# Mutating a minibinder against a putative pre-16S rRNA nuclease

A binder for this site has to cover nonpolar side chains while accommodating the charged groups among them. The target, a putative pre-16S rRNA nuclease from a Cloacimonadota bacterium, presents a surface of helices, a short stretch of strand and loops, where leucines and isoleucines lie alongside arginines and acidic residues. All structures and changes in binding described here are computed predictions, not laboratory measurements.

Target sequence: MILAMTNSQEERFLGIDYGTKRIGIAISDPLFLIATPLKTVDRKKIDENIREILERFPVKKIIVGYPLRTDGKKGKRAEEVEKFAKKIKEKFNVEIELWDERFSTIEAERLMRDRGEKPSRDKKRVDRIAASLILQSYLDSIREEE

Starting binder sequence: QKKKKKKDDDDDERDLIKDRIIARSAYFKRFFRRKSKKGNKPDKKAEKLAEIFIALINKAKDDDDVETLEAIYEALNKILILLYLQ

Predicted starting complex, target first:
């Protein structure tokens, strides 16, 4: 009946919005249709949080937002994300894919404002909504390829 | 212990549910844009579900009660499942 909560043994995708201070996390349903904001964590605690998620769910792949500059060139943030992705892949032996998401934070803020929320007062909410937008974009792309 | 309904301790839980509802609203707009591109004639059942979905999204804007928001979120998920299975 409720697909995401009762099927913990089925694979999920994770989405990550990597930030310098905080990391937003999103998770898919078992049918890989819909991305859901899961939580925002302090960057220092990311390893323990990934471990906890991996203990609860088999994870098919972690999708990490890749913040290219608007001209498509790699900036300092993109290089930091690459280093993060490499470390997580090595530590947890999990598949990682970097996914272009140049505007996910702006869109998350807009969605919050459209509902009368104040993004500037709670960046943690922006981060996890952005993670869900990154993951949703990926899920949509693999469905369209079929 | 969680799931207790103390107002001071519920803020993060409430915000998470609101964020999930925001994500569902965003997904809904993408879903219907794709469907309208394919169909010449709208399915009356799908139109009714979409109306209910929109009404629930709007109700969530005006409500801060965690139990109410959870119920809305569950209803949104059920509607999306029904729309997807068609």
């Amino acid at each position: 009946m409720i697909l995401a909560m009762t099927n913990s043994q089925e694979e999920r995708f994770l989405g990550i919005d990597y930030g310098t201070k905080r990391i937003g996390i999103a998770i898919s349903d078992p049918l890989f249709l819909i991305a859901t904001p899961l939580k925002t964590v302090d960057r220092k605690k990311i390893d323990e949080n990934i471990r906890e998620i991996l203990e609860r769910f088999p994870v098919k792949k972690i999708i990490v937002g890749y913040p290219l500059r608007t001209d498509g060139k790699k900036g300092k943030r993109a290089e930091e994300v690459e280093k993060f992705a490499k470390k997580i892949k090595e530590k947890f032996n999990v598949e990682i894919e970097l996914w272009d998401e140049r505007f996910s934070t702006i869109e998350a803020e807009r969605l919050m404002r459209d509902r009368g929320e104040k993004p500037s007062r709670d960046k943690k909410r922006v981060d996890r909504i952005a993670a869900s937008l990154i993951l949703q974009s990926y899920l949509d792309s693999i469905r369209e390829e079929e | 212990q969680k799931k207790k309904k103390k107002k001071d301790d519920d803020d993060d839980e409430r915000d998470l549910i609101k964020d999930r509802i925001i994500a569902r609203s965003a997904y809904f707009k993408r879903f219907f844009r794709r469907k309208s591109k394919k169909g010449n004639k709208p399915d009356k059942k799908a139109e009714k579900l979409a109306e209910i979905f929109i009404a629930l999204i709007n109700k969530a804007k005006d409500d801060d009660d965690v139990e109410t928001l959870e119920a809305i979120y569950e209803a949104l998920n059920k509607i999306l499942i029904l729309l997807y299975l068609q």

The binder has 86 residues in three helices. Helix 1 runs along the site, helix 2 meets target Arg115, and helix 3 rests against target Leu33 and Ile34. Every mutation is made in the binder and compared with the working design, the highest-ranked sequence so far.

## Trial 1: Asp15→Pro

Asp15→Pro ranks far lower than the starting design. In helix 1, Asp15 packs against target Arg125 and forms a salt bridge with it, although it also lies near the like-charged target Asp122. The variant cannot be placed reliably on the target. Proline has no backbone NH to donate, so distortion of the helix is a plausible cause. The mutation is dropped.

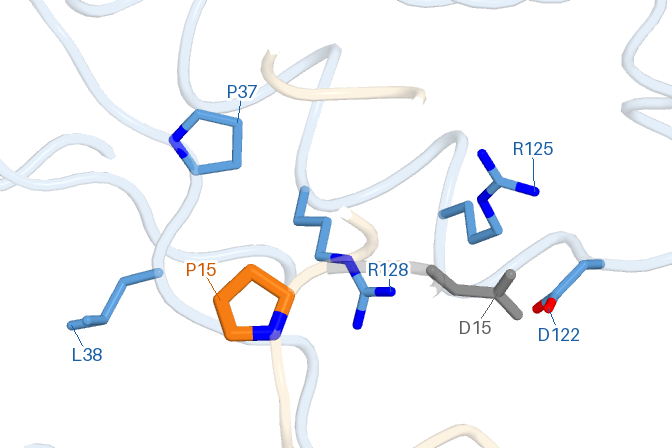
Asp15→Pro, laid onto the earlier pose near target Asp122, Arg125 and Arg128, with the old side chain gray, the new one orange and target residues blue. Only one of the repeated predictions is pictured each time, with dashes for its possible hydrogen bonds; a bond that most other predictions lack is treated as absent in the text.

## Trial 2: Leu16→Val and Ala23→Leu

Leu16→Val with Ala23→Leu ranks far lower, and neither is kept. On helix 1, Leu16 lies against target Arg128 and Ala23 against target Pro37, but the variant has no dependable binding mode. Valine is shorter and less suited to a helix, while leucine may overfill the space occupied by a methyl group. Either could be responsible.

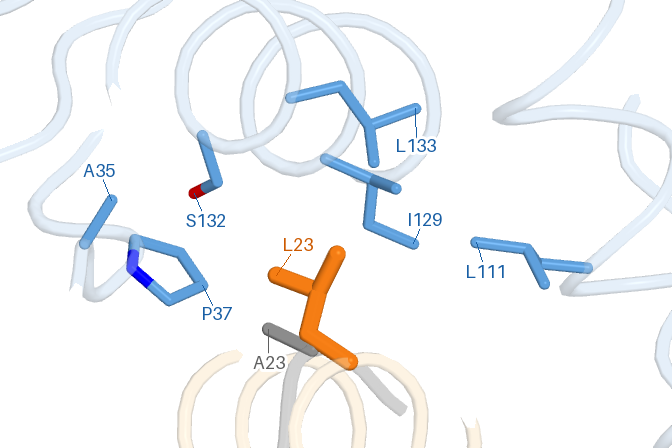
Ala23→Leu with target Pro37, Ile129, Ser132 and Leu133.

## Trial 3: Asp15→Thr and Tyr84→Leu

Together, Asp15→Thr and Tyr84→Leu rank lower. Thr15 still touches target Arg125 but cannot form the salt bridge. In helix 3, Leu84 keeps the tyrosine's contact with target Leu33, which binder Leu85 now also reaches. The cost could come from threonine's weak helix preference, its different polar group or the missing aromatic ring. The working design is unchanged.

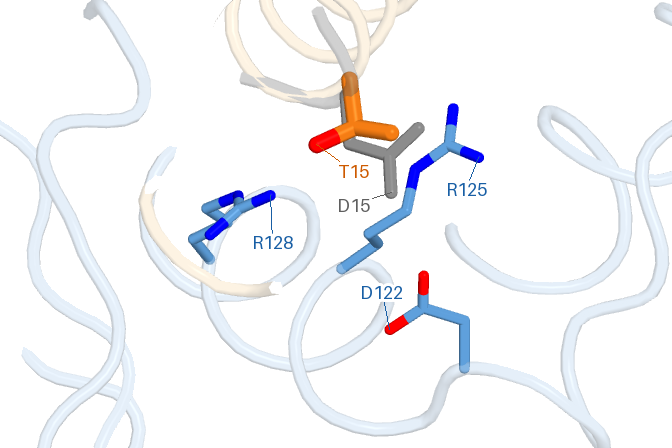
Asp15→Thr beside target Asp122, Arg125 and Arg128.

## Trial 4: Tyr27→Phe

With Tyr27→Phe, the design ranks far lower. The mutation removes only a hydroxyl from helix 1, and the ring still lies against target Ile34 and Gln136. Elsewhere, binder Lys18 loses its salt bridge to target Glu117, and the backbone of binder Ile57 loses its hydrogen bond to target Arg115. The binder may have shifted, but the local contacts do not explain so large a drop. Tyrosine stays.

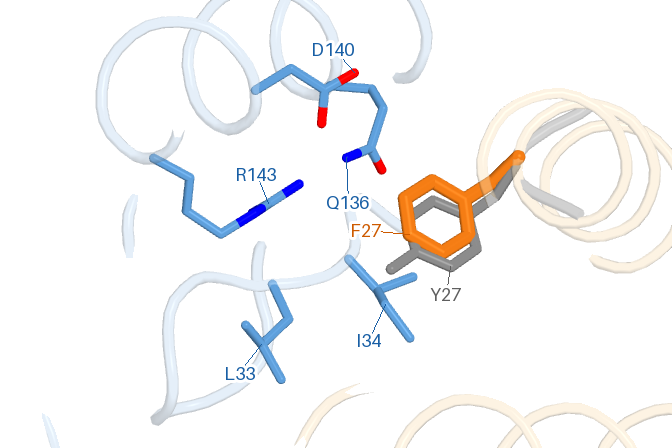
Tyr27→Phe among target Leu33, Ile34, Gln136 and Asp140.

## Trial 5: Arg20→Leu

Arg20→Leu ranks far lower and is discarded. From helix 1, Arg20 lies across target Thr36 and Pro37 and donates a hydrogen bond to the Pro37 backbone. Leucine offers a nonpolar surface but no side-chain donor, and the variant's position on the target is uncertain. This suggests that arginine's reach and polar tip help fix the helix against the target strand.

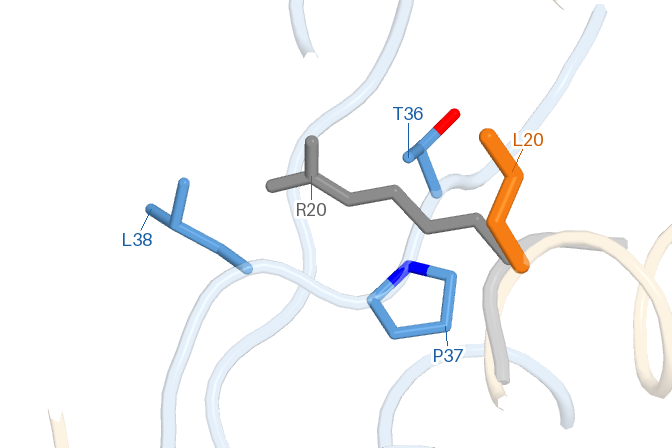
Arg20→Leu next to target Thr36, Pro37 and Leu38.

## Trial 6: Ile57→Trp and Lys78→Leu

The pair Ile57→Trp and Lys78→Leu ranks far lower. Ile57, in helix 2, hydrogen-bonds to target Arg115 through its backbone, whereas Lys78, in helix 3, has no consistent target contact. No reliable complex emerges. A bulky indole might crowd the region around that hydrogen bond, though an effect of Leu78 on the binder's fold cannot be excluded. Both are set aside.

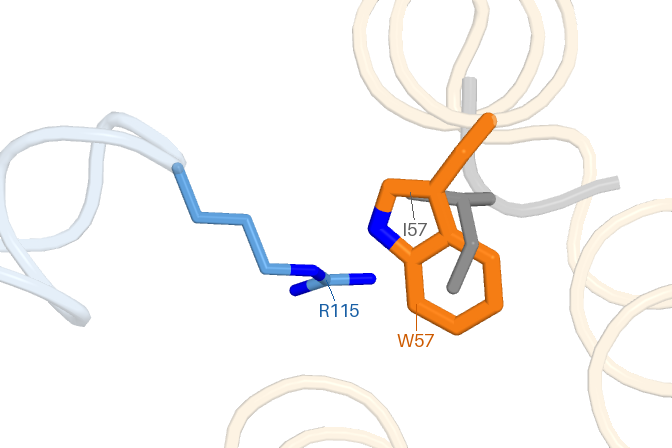
Ile57→Trp near target Arg115.

## Trial 7: Lys18→Val and Ile21→Arg

Combining Lys18→Val with Ile21→Arg gives a design that ranks far lower. In helix 1, Lys18 pairs with target Glu117, and Ile21 only grazes target Arg115. The variant does not settle into a clear orientation. Valine cannot make the salt bridge, and Arg21 would put a positive charge near a target arginine, so either may contribute. Neither is retained.

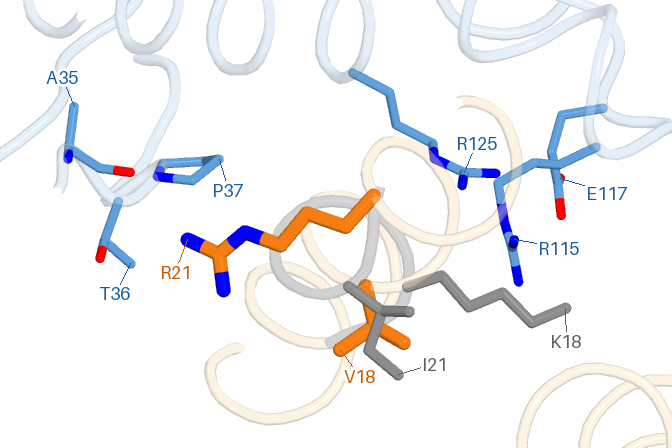
Lys18→Val and Ile21→Arg, laid onto the earlier pose near target Arg115, Glu117 and Arg125.

## Trial 8: Ile57→Tyr

Ile57→Tyr ranks lower. The tyrosine packs against target Arg115 and hydrogen-bonds to target Glu117, replacing the backbone hydrogen bond to Arg115. Binder Lys18 loses its salt bridge to Glu117, and binder Lys61 no longer rests on Arg115. The new contacts apparently fail to repay those they displace, which fits the poor showing of the tryptophan variant. Isoleucine remains.

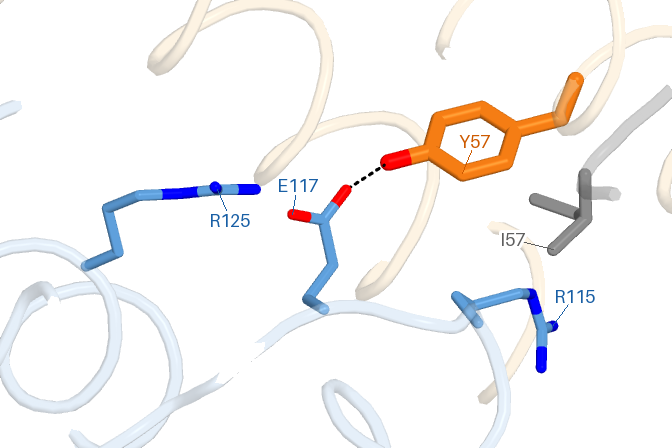
Ile57→Tyr with target Arg115, Glu117 and Arg125, the old binder laid onto the new pose.

## Trial 9: Arg24→Leu

Arg24→Leu ranks higher and becomes the working design. In helix 1, Arg24 lies on target Ile34 and hydrogen-bonds to target Thr36 and the backbone of Ala35. Leucine gives up those bonds and only brushes Ile34. However, binder Tyr27 now packs against target Ala35 and hydrogen-bonds to the backbones of Ala35 and Ser132.

The shorter side chain seems to make room for the tyrosine one helical turn away. If so, the benefit is largely indirect, which shows why a mutation's neighbors need inspecting too.

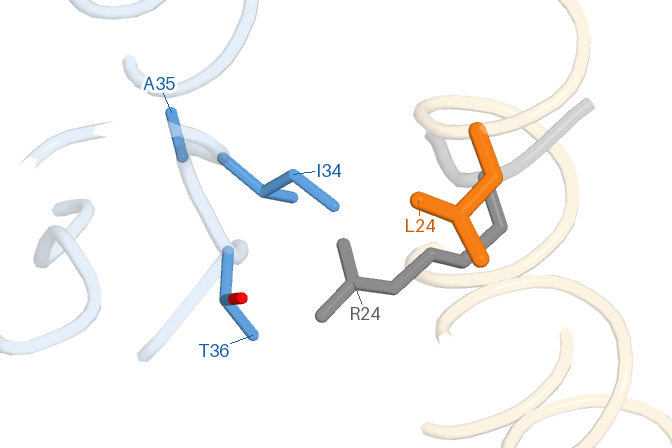
Arg24→Leu alongside target Ile34, Ala35 and Thr36.

## Trial 10: Ala26→Ile and Tyr27→Met

Ala26→Ile plus Tyr27→Met ranks lower than the Leu24 design, which is retained. Ile26 extends the alanine's contact with target Leu111 to Leu133. Met27 still covers target Ile34, Ala35 and Gln136 but lacks tyrosine's hydrogen bonds to Ala35 and Ser132. Binder Ile22 also loses contact with target Leu111 and Met112, and binder Arg20 with target Thr36. Helix 1 may sit less snugly, although the effect cannot be assigned to one mutation.

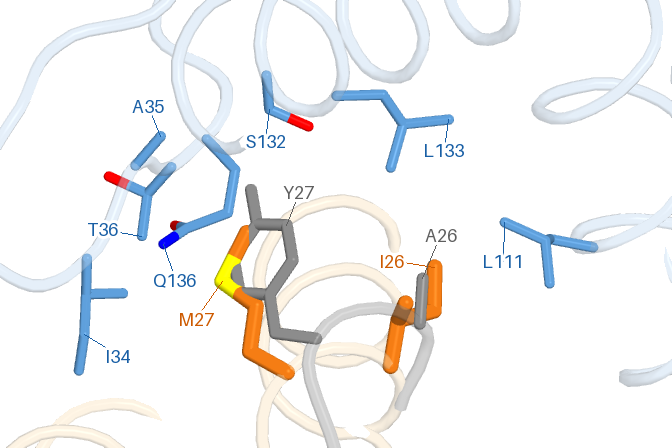
Ala26→Ile and Tyr27→Met with target Ile34, Ala35, Leu111, Ser132, Leu133 and Gln136.

## Trial 11: Arg30→Phe

Arg30→Phe ranks about level with the working design and is not adopted. Arg30 of helix 1, initially paired with target Asp140, forms a salt bridge with target Glu107 in the working design. Phenylalanine loses this and makes only glancing contact with target Leu133. A salt bridge that changes partners so readily may contribute little to predicted binding.

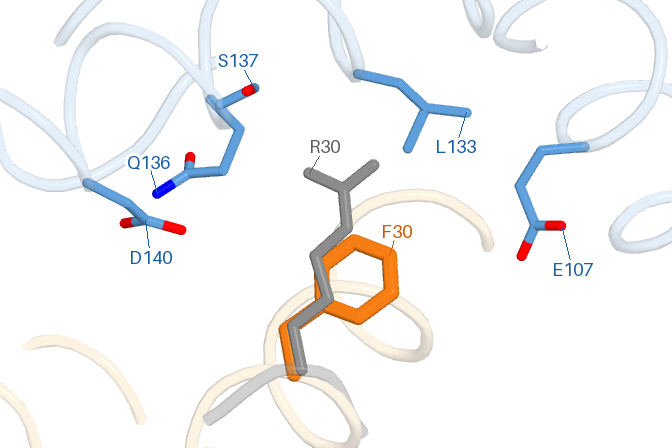
Arg30→Phe near target Glu107, Leu133 and Asp140.

## Trial 12: Leu16→Ile and Asp19→Gln

The variant carrying Leu16→Ile and Asp19→Gln ranks far lower and is dropped. Leu16 rests on target Arg128, while Asp19, a turn along helix 1, contacts target Arg125 and Ile129 and forms salt bridges with Arg125 and Arg128. The variant yields no trustworthy placement. Neutralizing an acid held between arginines is a likely cause. Yet isoleucine, like the valine in trial 2, branches close to the backbone, so position 16 may share the blame.

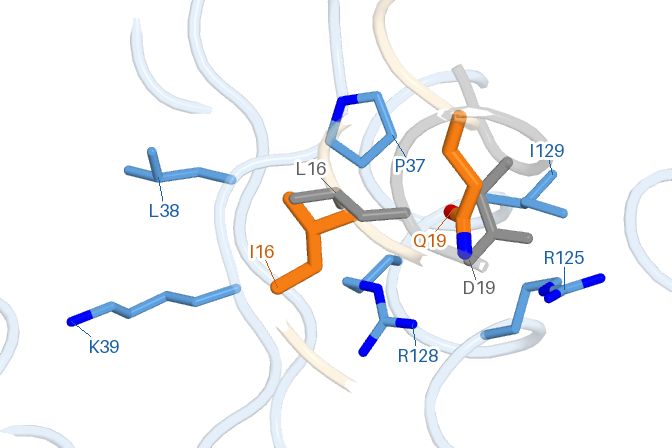
Leu16→Ile and Asp19→Gln beside target Pro37, Arg125, Arg128 and Ile129.

## Trial 13: Tyr27→Thr and Tyr73→Phe

Tyr27→Thr with Tyr73→Phe ranks higher, and both join Leu24 in the working design. Thr27 keeps only the contact with target Gln136, giving up tyrosine's packing and hydrogen bonds around target Ile34, Ala35 and Ser132. In helix 3, Phe73 packs against target Thr36, which Tyr73 scarcely reaches. Binder Arg30 gains contact with target Ser137 and binder Tyr84 hydrogen-bonds to target Asp140, while binder Arg20 leaves Thr36.

A smaller residue at 27 and a less polar ring at 73 may let helix 3 settle closer, but neither mutation is tested alone. The Tyr27 hydrogen bonds gained in trial 9 are evidently dispensable in this combination.

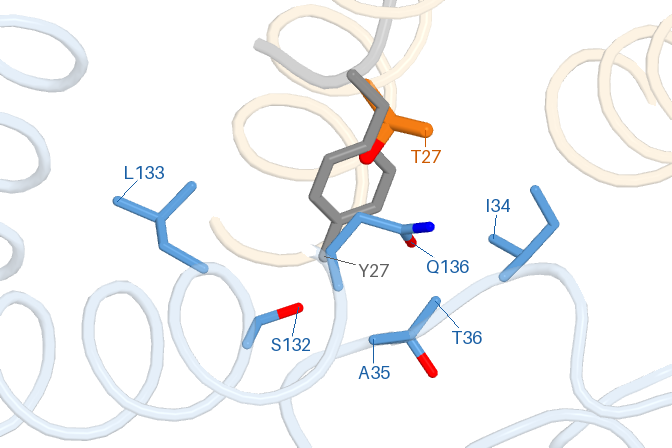
Tyr27→Thr with target Ile34, Ala35, Ser132 and Gln136.

## Trial 14: Asp15→Asn and Glu70→Tyr

Asp15→Asn and Glu70→Tyr together leave the ranking essentially unchanged. Asn15 stays against target Arg125, with a hydrogen bond in place of the salt bridge, and removes the like-charge pairing with target Asp122. These effects may offset each other. Position 70, in helix 3, makes no lasting target contact with either residue, and binder Arg30 slips off target Ser137. Neither mutation is carried forward.

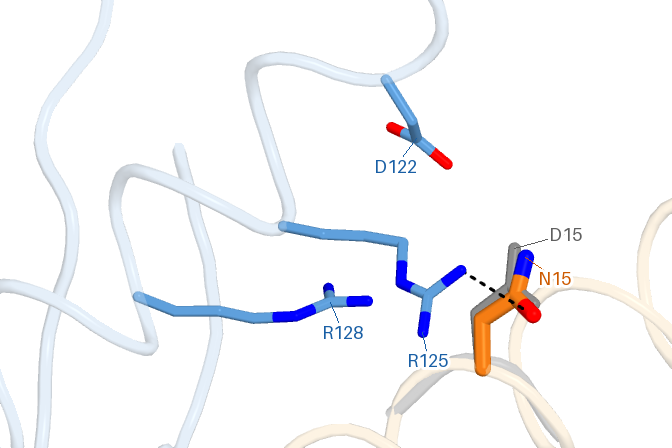
Asp15→Asn near target Asp122, Arg125 and Arg128.

## Trial 15: Ala60→Ser

Ala60→Ser ranks about the same. Alanine in helix 2 hardly reaches target Arg115, whereas serine hydrogen-bonds to it through both backbone and side chain. Binder Lys61 no longer places its charge near Arg115, and binder Arg30 loses target Ser137. The added bonds bring no clear gain, perhaps because they merely replace bonds to water. Alanine is kept.

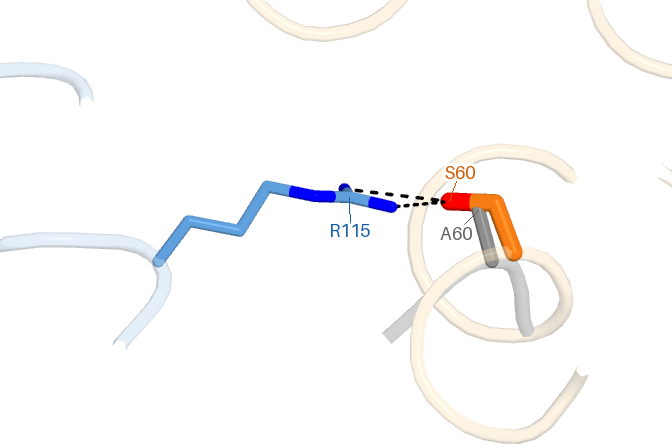
Ala60→Ser beside target Arg115.

## Trial 16: Asp15→Asn and Ala26→Phe

Pairing Asp15→Asn with Ala26→Phe produces no clear change in rank. Asn15 again hydrogen-bonds to target Arg125. Phe26 reaches beyond target Leu111 to Glu107 and Leu133, and binder Thr27 gains a hydrogen bond to target Gln136. There appears to be room for a ring here, but the extra contact is not rewarded and the working design stands.

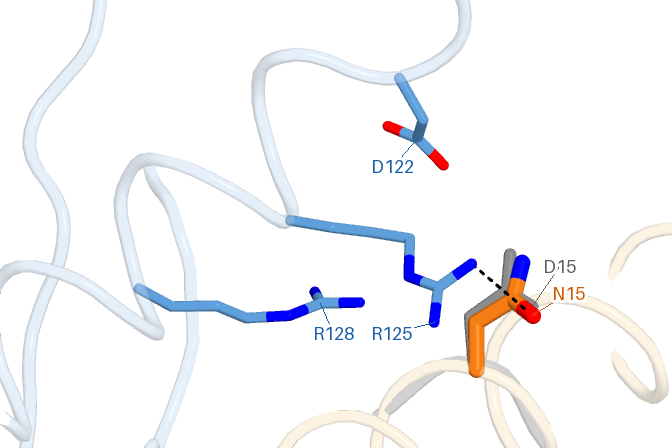
Asp15→Asn with target Asp122, Arg125 and Arg128.

## Trial 17: Asp15→Asn

On its own, Asp15→Asn ranks level with the working design and is not taken up. The salt bridge to target Arg125 becomes a hydrogen bond with packing preserved, while binder Arg30 loses contact with target Ser137. Position 15 thus seems not to need a charge, which makes charge loss alone an unlikely explanation for trials 1 and 3.

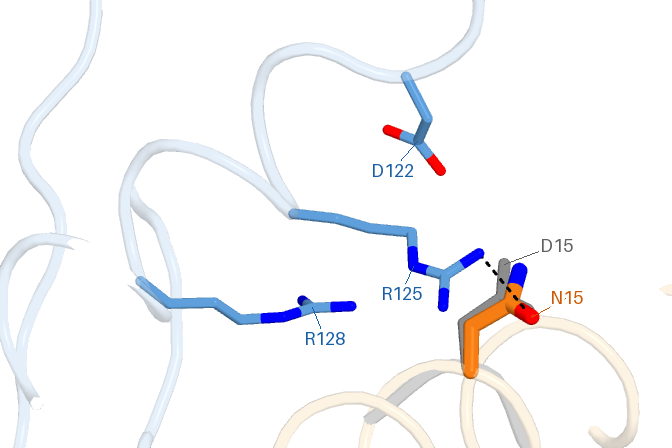
Asp15→Asn facing target Arg125, with Asp122 and Arg128 also drawn.

## Trial 18: Asp9→Glu and Asp15→Asn

Asp9→Glu combined with Asp15→Asn ranks neither higher nor lower to any clear degree. Position 9, early in helix 1, has no persistent target contact with either acid, and Asn15 makes its usual hydrogen bond to target Arg125. This fits a conservative change outside the interface added to a tolerated one. Both aspartates stay.

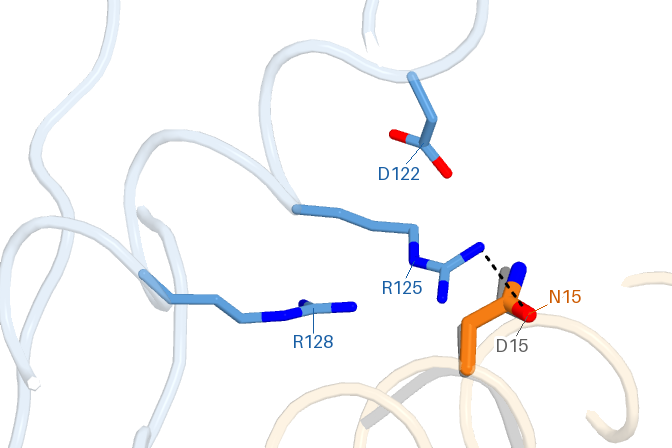
Asp15→Asn amid target Asp122, Arg125 and Arg128.

## Trial 19: Ala26→Phe and Lys78→Ser

With Ala26→Phe and Lys78→Ser, the design holds roughly the same rank, and neither is adopted. Phe26 again spreads from target Leu111 onto Glu107 and Leu133, and binder Thr27 hydrogen-bonds to target Gln136. Ser78, like the lysine, has no regular target partner. As in trial 16, a larger contact surface at 26 brings no predicted advantage.

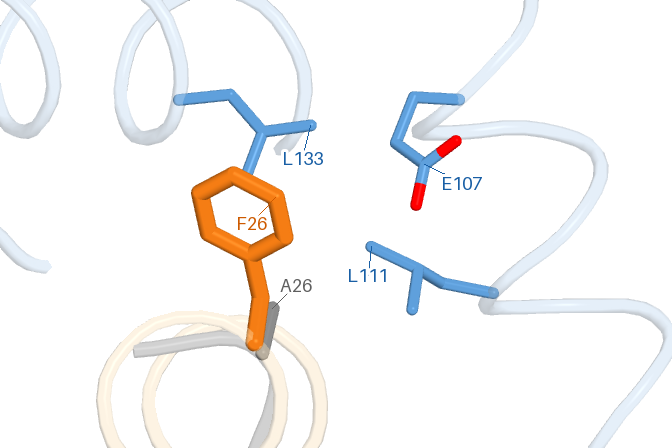
Ala26→Phe against target Glu107, Leu111 and Leu133.

## The final design

The best design overall comes from trial 13 and carries Arg24→Leu, Tyr27→Thr and Tyr73→Phe. It ranks higher than the start, and its interface is predicted with confidence.

Final binder sequence: QKKKKKKDDDDDERDLIKDRIIALSATFKRFFRRKSKKGNKPDKKAEKLAEIFIALINKAKDDDDVETLEAIFEALNKILILLYLQ

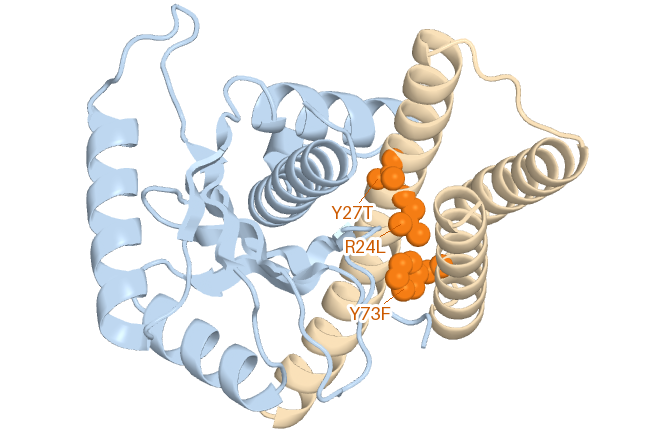
The final complex, with the target pale blue, the binder pale orange and the side chains that differ from the start as orange spheres.

## What the target wants from a binder

The predictions favor an interface carried by helix 1, with acidic side chains facing the target's basic patch. Binder Asp19 bridges target Arg125 and Arg128, binder Asp12 pairs with target Lys124, and position 15 accepts aspartate or asparagine. Binder Arg20 supplies a long donor to the target Pro37 backbone, and replacing it with leucine is strongly disfavored.

Nonpolar side chains fill the space around these polar contacts. Binder Leu16 and the small Ala23 meet target Pro37, while binder Ile22 covers target Leu111, Met112, Arg115 and Ile129. Leucine is favored over arginine at 24, and Thr27 is favored in combination with Phe73, which lies on target Thr36. Binder Leu80, Tyr84 and Leu85 cover the target loop containing Leu31, Leu33 and Ile34. Changes at binder positions 26, 30 and 60 can be tolerated without a gain.

The predictions argue against proline at 15, large aromatics at 57 and phenylalanine at 27 in the starting context. Paired mutations also suggest caution with branching near the backbone at 16, bulk at 23, loss of charge at 18 or 19, and a positive charge at 21. Throughout, they appear to favor the fit of the binder as a whole over added contacts at any one residue.